# Interface variants of a minibinder against MjaVIP

The target is the putative type II restriction enzyme MjaVIP from Methanocaldococcus jannaschii.

Target sequence: MLHFGGFIMEINHISKILEKEREEYIRNKVEEYLKQGFSKDDAVNKANQSWRTYIGHRIQDVIYNLLKKFLKDSGLKVTTDKALNNRNLPEELDKVKRLIAINYGEYLFLPDADVIVYKVENNDIKIIAIISVKNSFRERRFETTYWKLKLKESPVTSHIKVFLATPDKDNEISYKCPNGKPKKMRIILEYELDGIYFLKEDFEETEKAKHFGKIVEDIIEISKKL

Starting binder sequence: STLEKFAELFIEFAEYLIRLAEEYLEQGKPKFAIEWLEVAVRFLQSALELARKNNLDELAERIEKLIERAKELIERAEKIKES

Backbone model:
Amino acid sequence: MLHFGGFIMEINHISKILEKEREEYIRNKVEEYLKQGFSKDDAVNKANQSWRTYIGHRIQDVIYNLLKKFLKDSGLKVTTDKALNNRNLPEELDKVKRLIAINYGEYLFLPDADVIVYKVENNDIKIIAIISVKNSFRERRFETTYWKLKLKESPVTSHIKVFLATPDKDNEISYKCPNGKPKKMRIILEYELDGIYFLKEDFEETEKAKHFGKIVEDIIEISKKL
Amino acid sequence: STLEKFAELFIEFAEYLIRLAEEYLEQGKPKFAIEWLEVAVRFLQSALELARKNNLDELAERIEKLIERAKELIERAEKIKES
């Protein structure tokens, strides 16, 4: 049983460190949009939208690099949806892409799977888990549960664990309502997903809702059962 | 050993964080580089604790050198921040 003691403390700070960039980022983007001829209000709205995309990608990149390094010695490989959308995929990644794709008749779509964990055994690829990374839940707040439900529909993808990793910046799912009940969004996410991993210290902890540092141990344990 | 592999994972991730900080320095953003370098140092200190606890002297010396390098980058970033 490996314990990543100091690991949890440092990872919980990722979102806070990145958030320190926000003020400068938005100021520079507002100036950029104003020079392009946008009104002040439009420039501010566009800058805020740009920031949400930027911080989401940065959190994803840190999580990807962390999982890639910490899962390596357990025989587990890690890729991203961005890598799977590149041209001229290596054969291994092309197989990963096909194994997680959802069939919509004539079309195949990748689930919203920011980070994908898989293993290779005797040239066979088994998808272990996908991790969706969300900084906040302003839009598409149940997109991850939709993809879990779609993966459950097929016997070839029904084993895939679907996790959510989030700092929950706006405290939308971290705490109970004043009446002592969990928030509706938290209830649905926790019921449908295989786990919620918080990039923060303070939240309502349950069997499925854990500190992000536990994700490595959980993925390794799951991979041994497959 | 399992503990050597565990310390090596901390080192590899700390090296990633140092490279991230170097990118911020190249962009002229020393304030953010310092934040990431401090995280890297904490990861390396955790690895150093494991190496020392298990009498892995060569690994501990390697980690100490990486900590020294990270701290030198912090000093460089502080000078850039002041100018």
């Amino acid at each position: 049983m490996l314990h990543f003691g100091g690991f949890i403390m440092e990872i919980n700070h990722i979102s806070k460190i990145l958030e320190k960039e926000r003020e400068e980022y938005i100021r520079n983007k507002v100036e950029e949009y104003l020079k392009q001829g946008f009104s002040k209000d439009d420039a501010v709205n566009k800058a805020n939208q740009s920031w949400r995309t930027y911080i989401g990608h940065r959190i994803q990149d840190v999580i990807y690099n962390l999982l890639k390094k910490f899962l390596k010695d357990s025989g587990l490989k890690v890729t991203t949806d961005k890598a799977l959308n590149n041209r001229n995929l290596p054969e291994e990644l092309d197989k990963v892409k096909r194994l997680i794709a959802i069939n919509y008749g004539e079309y195949l779509f990748l689930p919203d799977a920011d980070v994908i964990v898989y293993k290779v055994e005797n040239n066979d690829i088994k998808i272990i888990a996908i991790i969706s990374v969300k900084n906040s839940f302003r839009e598409r707040r149940f997109e991850t549960t939709y993809w879990k439900l779609k993966l459950k529909e097929s016997p070839v993808t029904s084993h895939i664990k679907v996790f959510l990793a989030t700092p929950d910046k706006d405290n939308e799912i971290s705490y109970k309502c004043p009446n002592g009940k969990p928030k509706k969004m938290r209830i649905i996410l926790e019921y449908e997903l295989d786990g919620i991993y918080f990039l923060k210290e303070d939240f309502e902890e349950t069997e499925k809702a854990k500190h992000f540092g536990k994700i490595v141990e959980d993925i390794i344990e799951i991979s041994k059962k497959l | 050993s399992t503990l050597e592999k565990f310390a090596e994972l901390f080192i590899e991730f700390a090296e990633y964080l140092i490279r991230l900080a170097e990118e911020y320095l190249e962009q002229g953003k020393p304030k953010f580089a310092i934040e990431w370098l401090e995280v890297a140092v904490r990861f390396l200190q955790s690895a150093l604790e494991l190496a020392r606890k298990n009498n892995l002297d060569e690994l501990a010396e390697r980690i100490e050198k990486l900590i020294e390098r990270a701290k030198e980058l912090i000093e460089r970033a502080e000078k850039i921040k002041e100018s």

All structures and effects on binding are computed predictions, not measurements.

## The binder's N-terminus

With T2I, the binder is predicted to grip the target about as well as the starting design. T2, at the beginning of binder helix 1, makes no consistent target contact, and isoleucine only grazes target L2. Threonine stays.

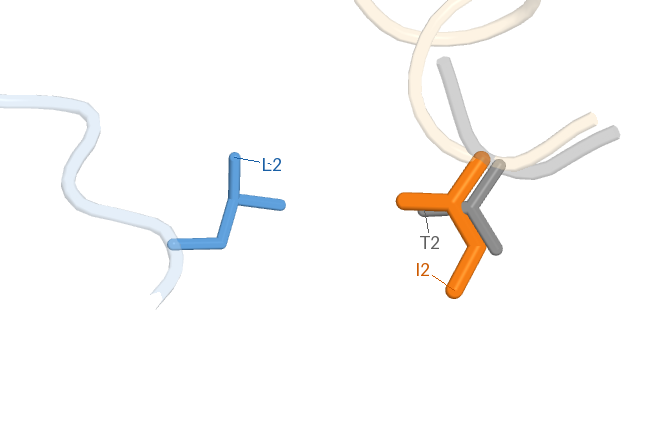
T2I beside target L2, with the old side chain in gray, the new one in orange and the target residue in blue. Only one of the repeated predictions is pictured each time, with dashes for its possible hydrogen bonds; the text follows the consensus of the predictions, so the two can differ.

The T2D form is modelled to grip slightly more tightly. Aspartate also merely brushes target L2, while binder E35 gains packing against target I17. A negative charge can stabilize the start of a helix, but the contacts leave this small gain unexplained. This mutant becomes the best design so far.

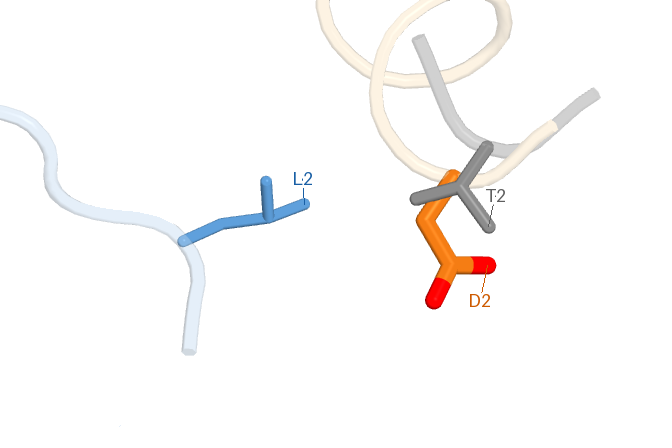
T2D beside target L2.

## The binding face of helix 2

In the calculations, V39Y appears to compromise binding severely. Binder V39 lightly touches target E10 and I17, whereas the mutant cannot be placed reliably on the target. The aromatic ring may be too large for the space, and valine stays.

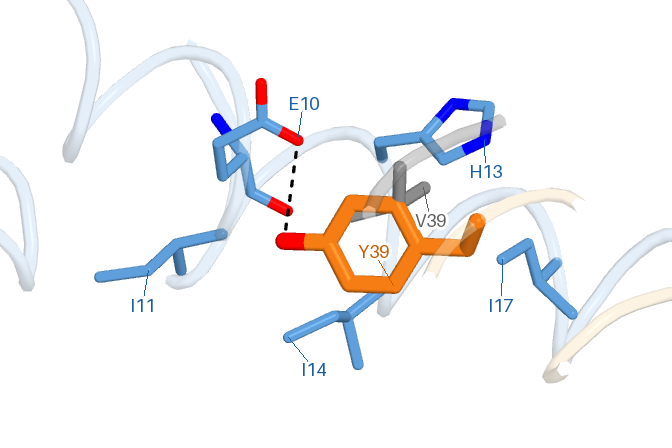
V39Y with target E10, I11, H13, I14 and I17.

The next replacement is V39L, and the result is a tighter predicted binder than the best design so far. Leucine packs against target E10 and I17, which valine scarcely reaches, so it probably fills a gap without tyrosine's bulk. The gain comes even though binder E12 loses its packing against target K69 and binder R19 now lies near that lysine's like charge. V39L is carried forward.

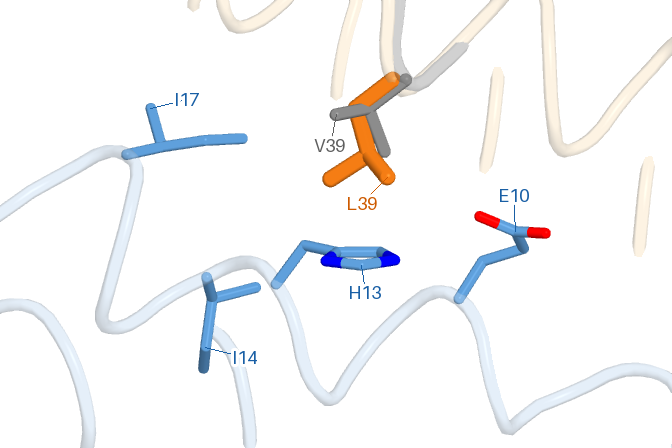
V39L with target E10, H13, I14 and I17.

Computed against the best design so far, W36L is strongly negative for binding. Binder W36 spans target I14, I17, L18 and V62, while leucine reaches only I17. Binder F32 and R42 also lose packing against target E24 and E10, respectively, and new contacts from helix 1 do not compensate. This broad hydrophobic patch seems to need the large indole ring, so W36 stays.

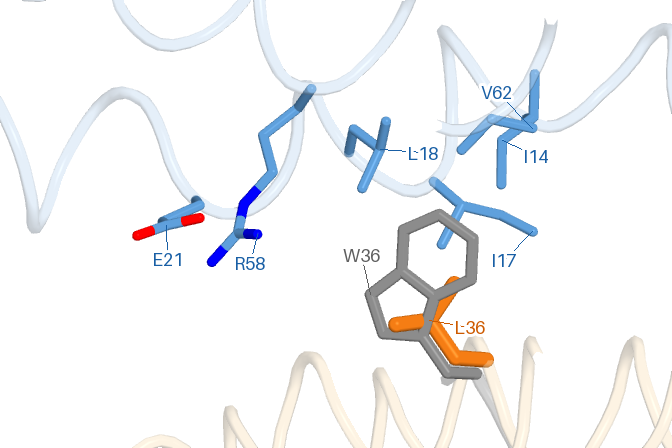
W36L with target I14, I17, L18, E21, R58 and V62.

Against the target, the S46H mutant is expected to perform on par with the best design so far. Binder S46 has no lasting target contact, whereas histidine rests against target G6 and E10 and hydrogen-bonds to E10. These additions bring no clear benefit, perhaps because burying a polar ring has its own cost. Serine stays.

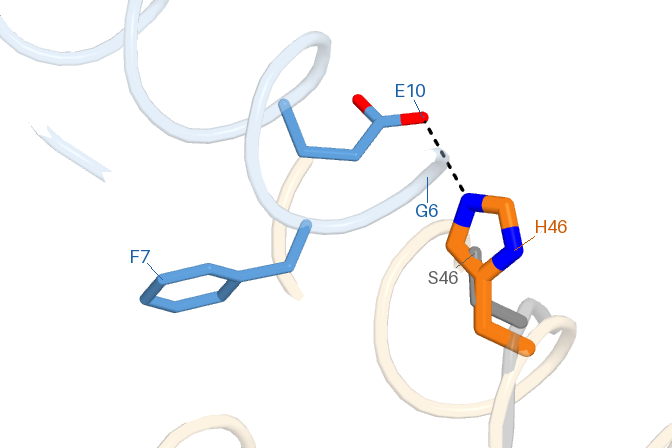
S46H with target G6, F7 and E10.

With S46M, the binder is predicted to grip the target better. Methionine extends where serine does not, lying against target G6, F7 and E10. Contact with F7, which histidine misses, may make the difference, and a flexible nonpolar chain suits that aromatic neighbor. S46M is carried forward.

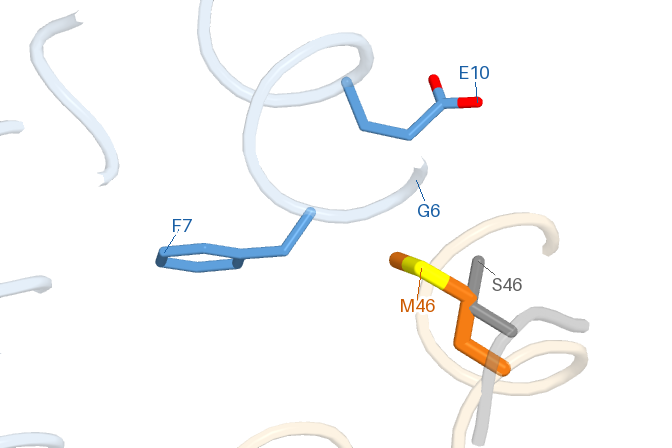
S46M with target G6, F7 and E10.

## Helix 1, and position 39 of helix 2

The F10M form is modelled to grip just as tightly as the best design so far. Binder F10 packs against target F7 and F70, and methionine keeps only F70. Binder F6 takes up contact with both rings, which may offset the loss. The replacement is not kept.

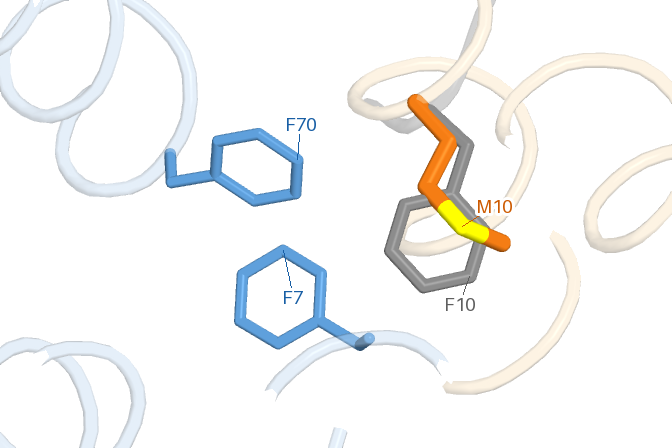
F10M with target F7 and F70.

In the calculations, F10V+E12Y appears to compromise binding. Valine preserves the contacts of binder position 10 with target F7 and F70, while tyrosine trades the salt bridge between binder E12 and target K72 for packing against target K69. Binder K31 also loses its salt bridge to target E24. Lost charge pairing or valine's smaller surface could be responsible, but neither replacement is tested alone. Both are dropped.

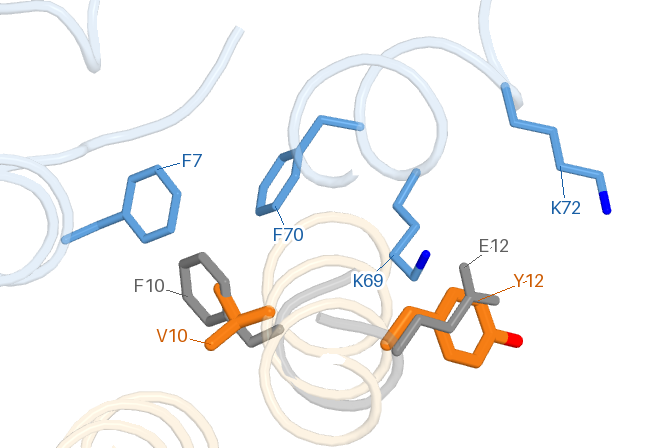
F10V+E12Y with target F7, K69, F70 and K72.

The next mutant, Y24H+L39Y, is a far looser predicted binder than the best design so far. Beforehand, binder Y24 hydrogen-bonds to target E21 and R58, and binder L39 packs against target E10 and I17. The mutant yields no trustworthy model of the complex. Tyrosine at 39 is the likelier cause, since V39Y behaves similarly, and the effect of Y24H remains unknown. Neither is kept.

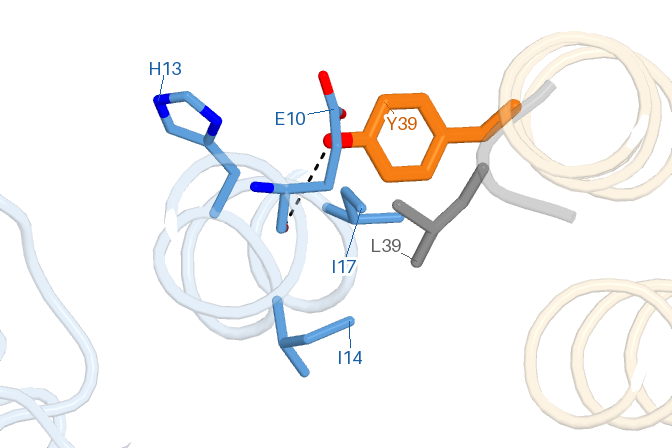
L39Y with target E10, H13, I14 and I17.

Against the target, the L9Q+F10L mutant is expected to outperform the best design so far. Glutamine retains the packing of binder L9 against target F70 and adds hydrogen bonds to the F70 backbone and target D73. Leucine at 10 still meets target F7 and F70, and binder F6 gains contact with both. An amide plausibly suits this partly polar spot, although the benefit cannot be assigned to either replacement alone. Both are carried forward.

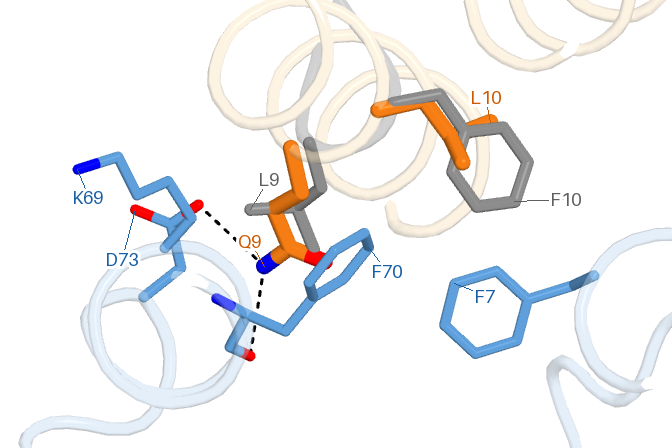
L9Q+F10L with target F7, K69, F70 and D73.

Computed against the best design so far, L20W is negative for binding. Binder L20 only skims target R58, whereas tryptophan presses against target L18, R58 and V62. The added contacts do not explain the decline, though the new ring might crowd binder W36, which also reaches target L18. Leucine stays.

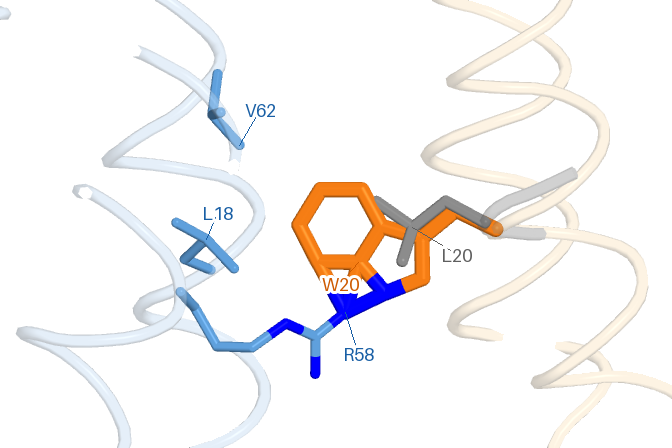
L20W with target L18, R58 and V62.

## Helix 2 beside target F7 and E10

With F43L, the binder is predicted to grip the target about as well as the best design so far. Binder F43 lies against target F7 and E10, and leucine keeps only E10. Other binder residues, including M46, still cover F7, which may make the ring dispensable. The replacement is not kept.

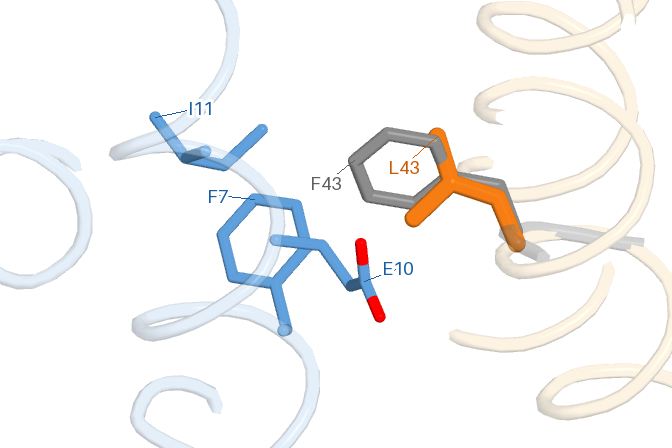
F43L with target F7, E10 and I11.

The M46N form is modelled to grip about as tightly as the best design so far. Asparagine gives up methionine's packing against target G6 and E10, but stays against target F7 and hydrogen-bonds to its backbone. This fits the idea that reaching F7 matters more here than hydrophobicity itself. Methionine stays.

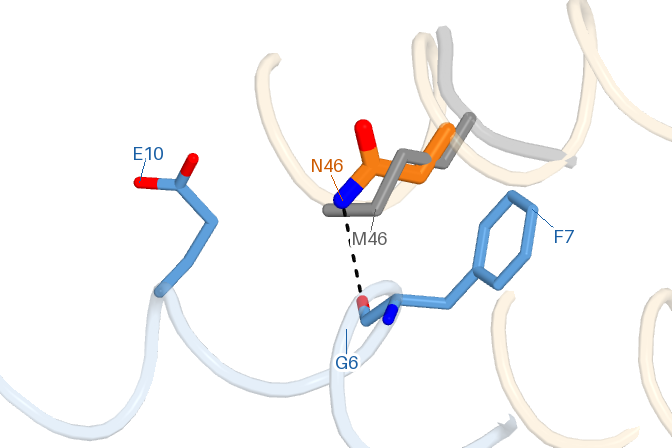
M46N with target G6, F7 and E10.

## The whole interface

The best design overall carries T2D+L9Q+F10L+V39L+S46M. It is predicted to bind far better than the starting design, and its interface is modelled with confidence.

Final binder sequence: SDLEKFAEQLIEFAEYLIRLAEEYLEQGKPKFAIEWLELAVRFLQMALELARKNNLDELAERIEKLIERAKELIERAEKIKES

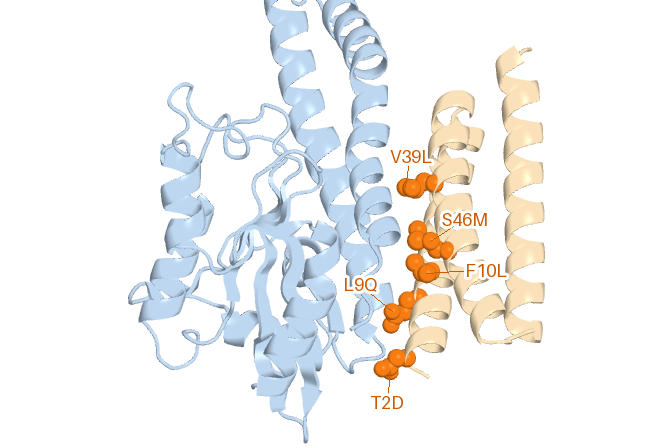
The final complex, with the target in pale blue, the binder in pale orange and the side chains that differ from the start as orange spheres.

The predictions favor a closely fitted hydrophobic center on binder helix 2: tryptophan at 36 over target I14, I17 and L18, and leucine at 39 against target E10 and I17. At binder position 46, they favor a side chain that reaches target F7, whether methionine or asparagine. On helix 1, they favor Q9 together with L10 around target F7, F70 and D73, and give a slight edge to aspartate at 2.

Binder F6, F13, Y16 and F32 supply further aromatic packing, Y24 supplies hydrogen bonds, and E12, K31, E35 and R42 pair with target K72, E24, K20 and E10, respectively, though none of these binder residues is tested alone. Binder positions 10 and 43 tolerate some nonaromatic hydrophobic side chains. The predictions disfavor shrinking W36 to leucine, placing a bulky aromatic residue at 39 or 20, and combining F10V with E12Y.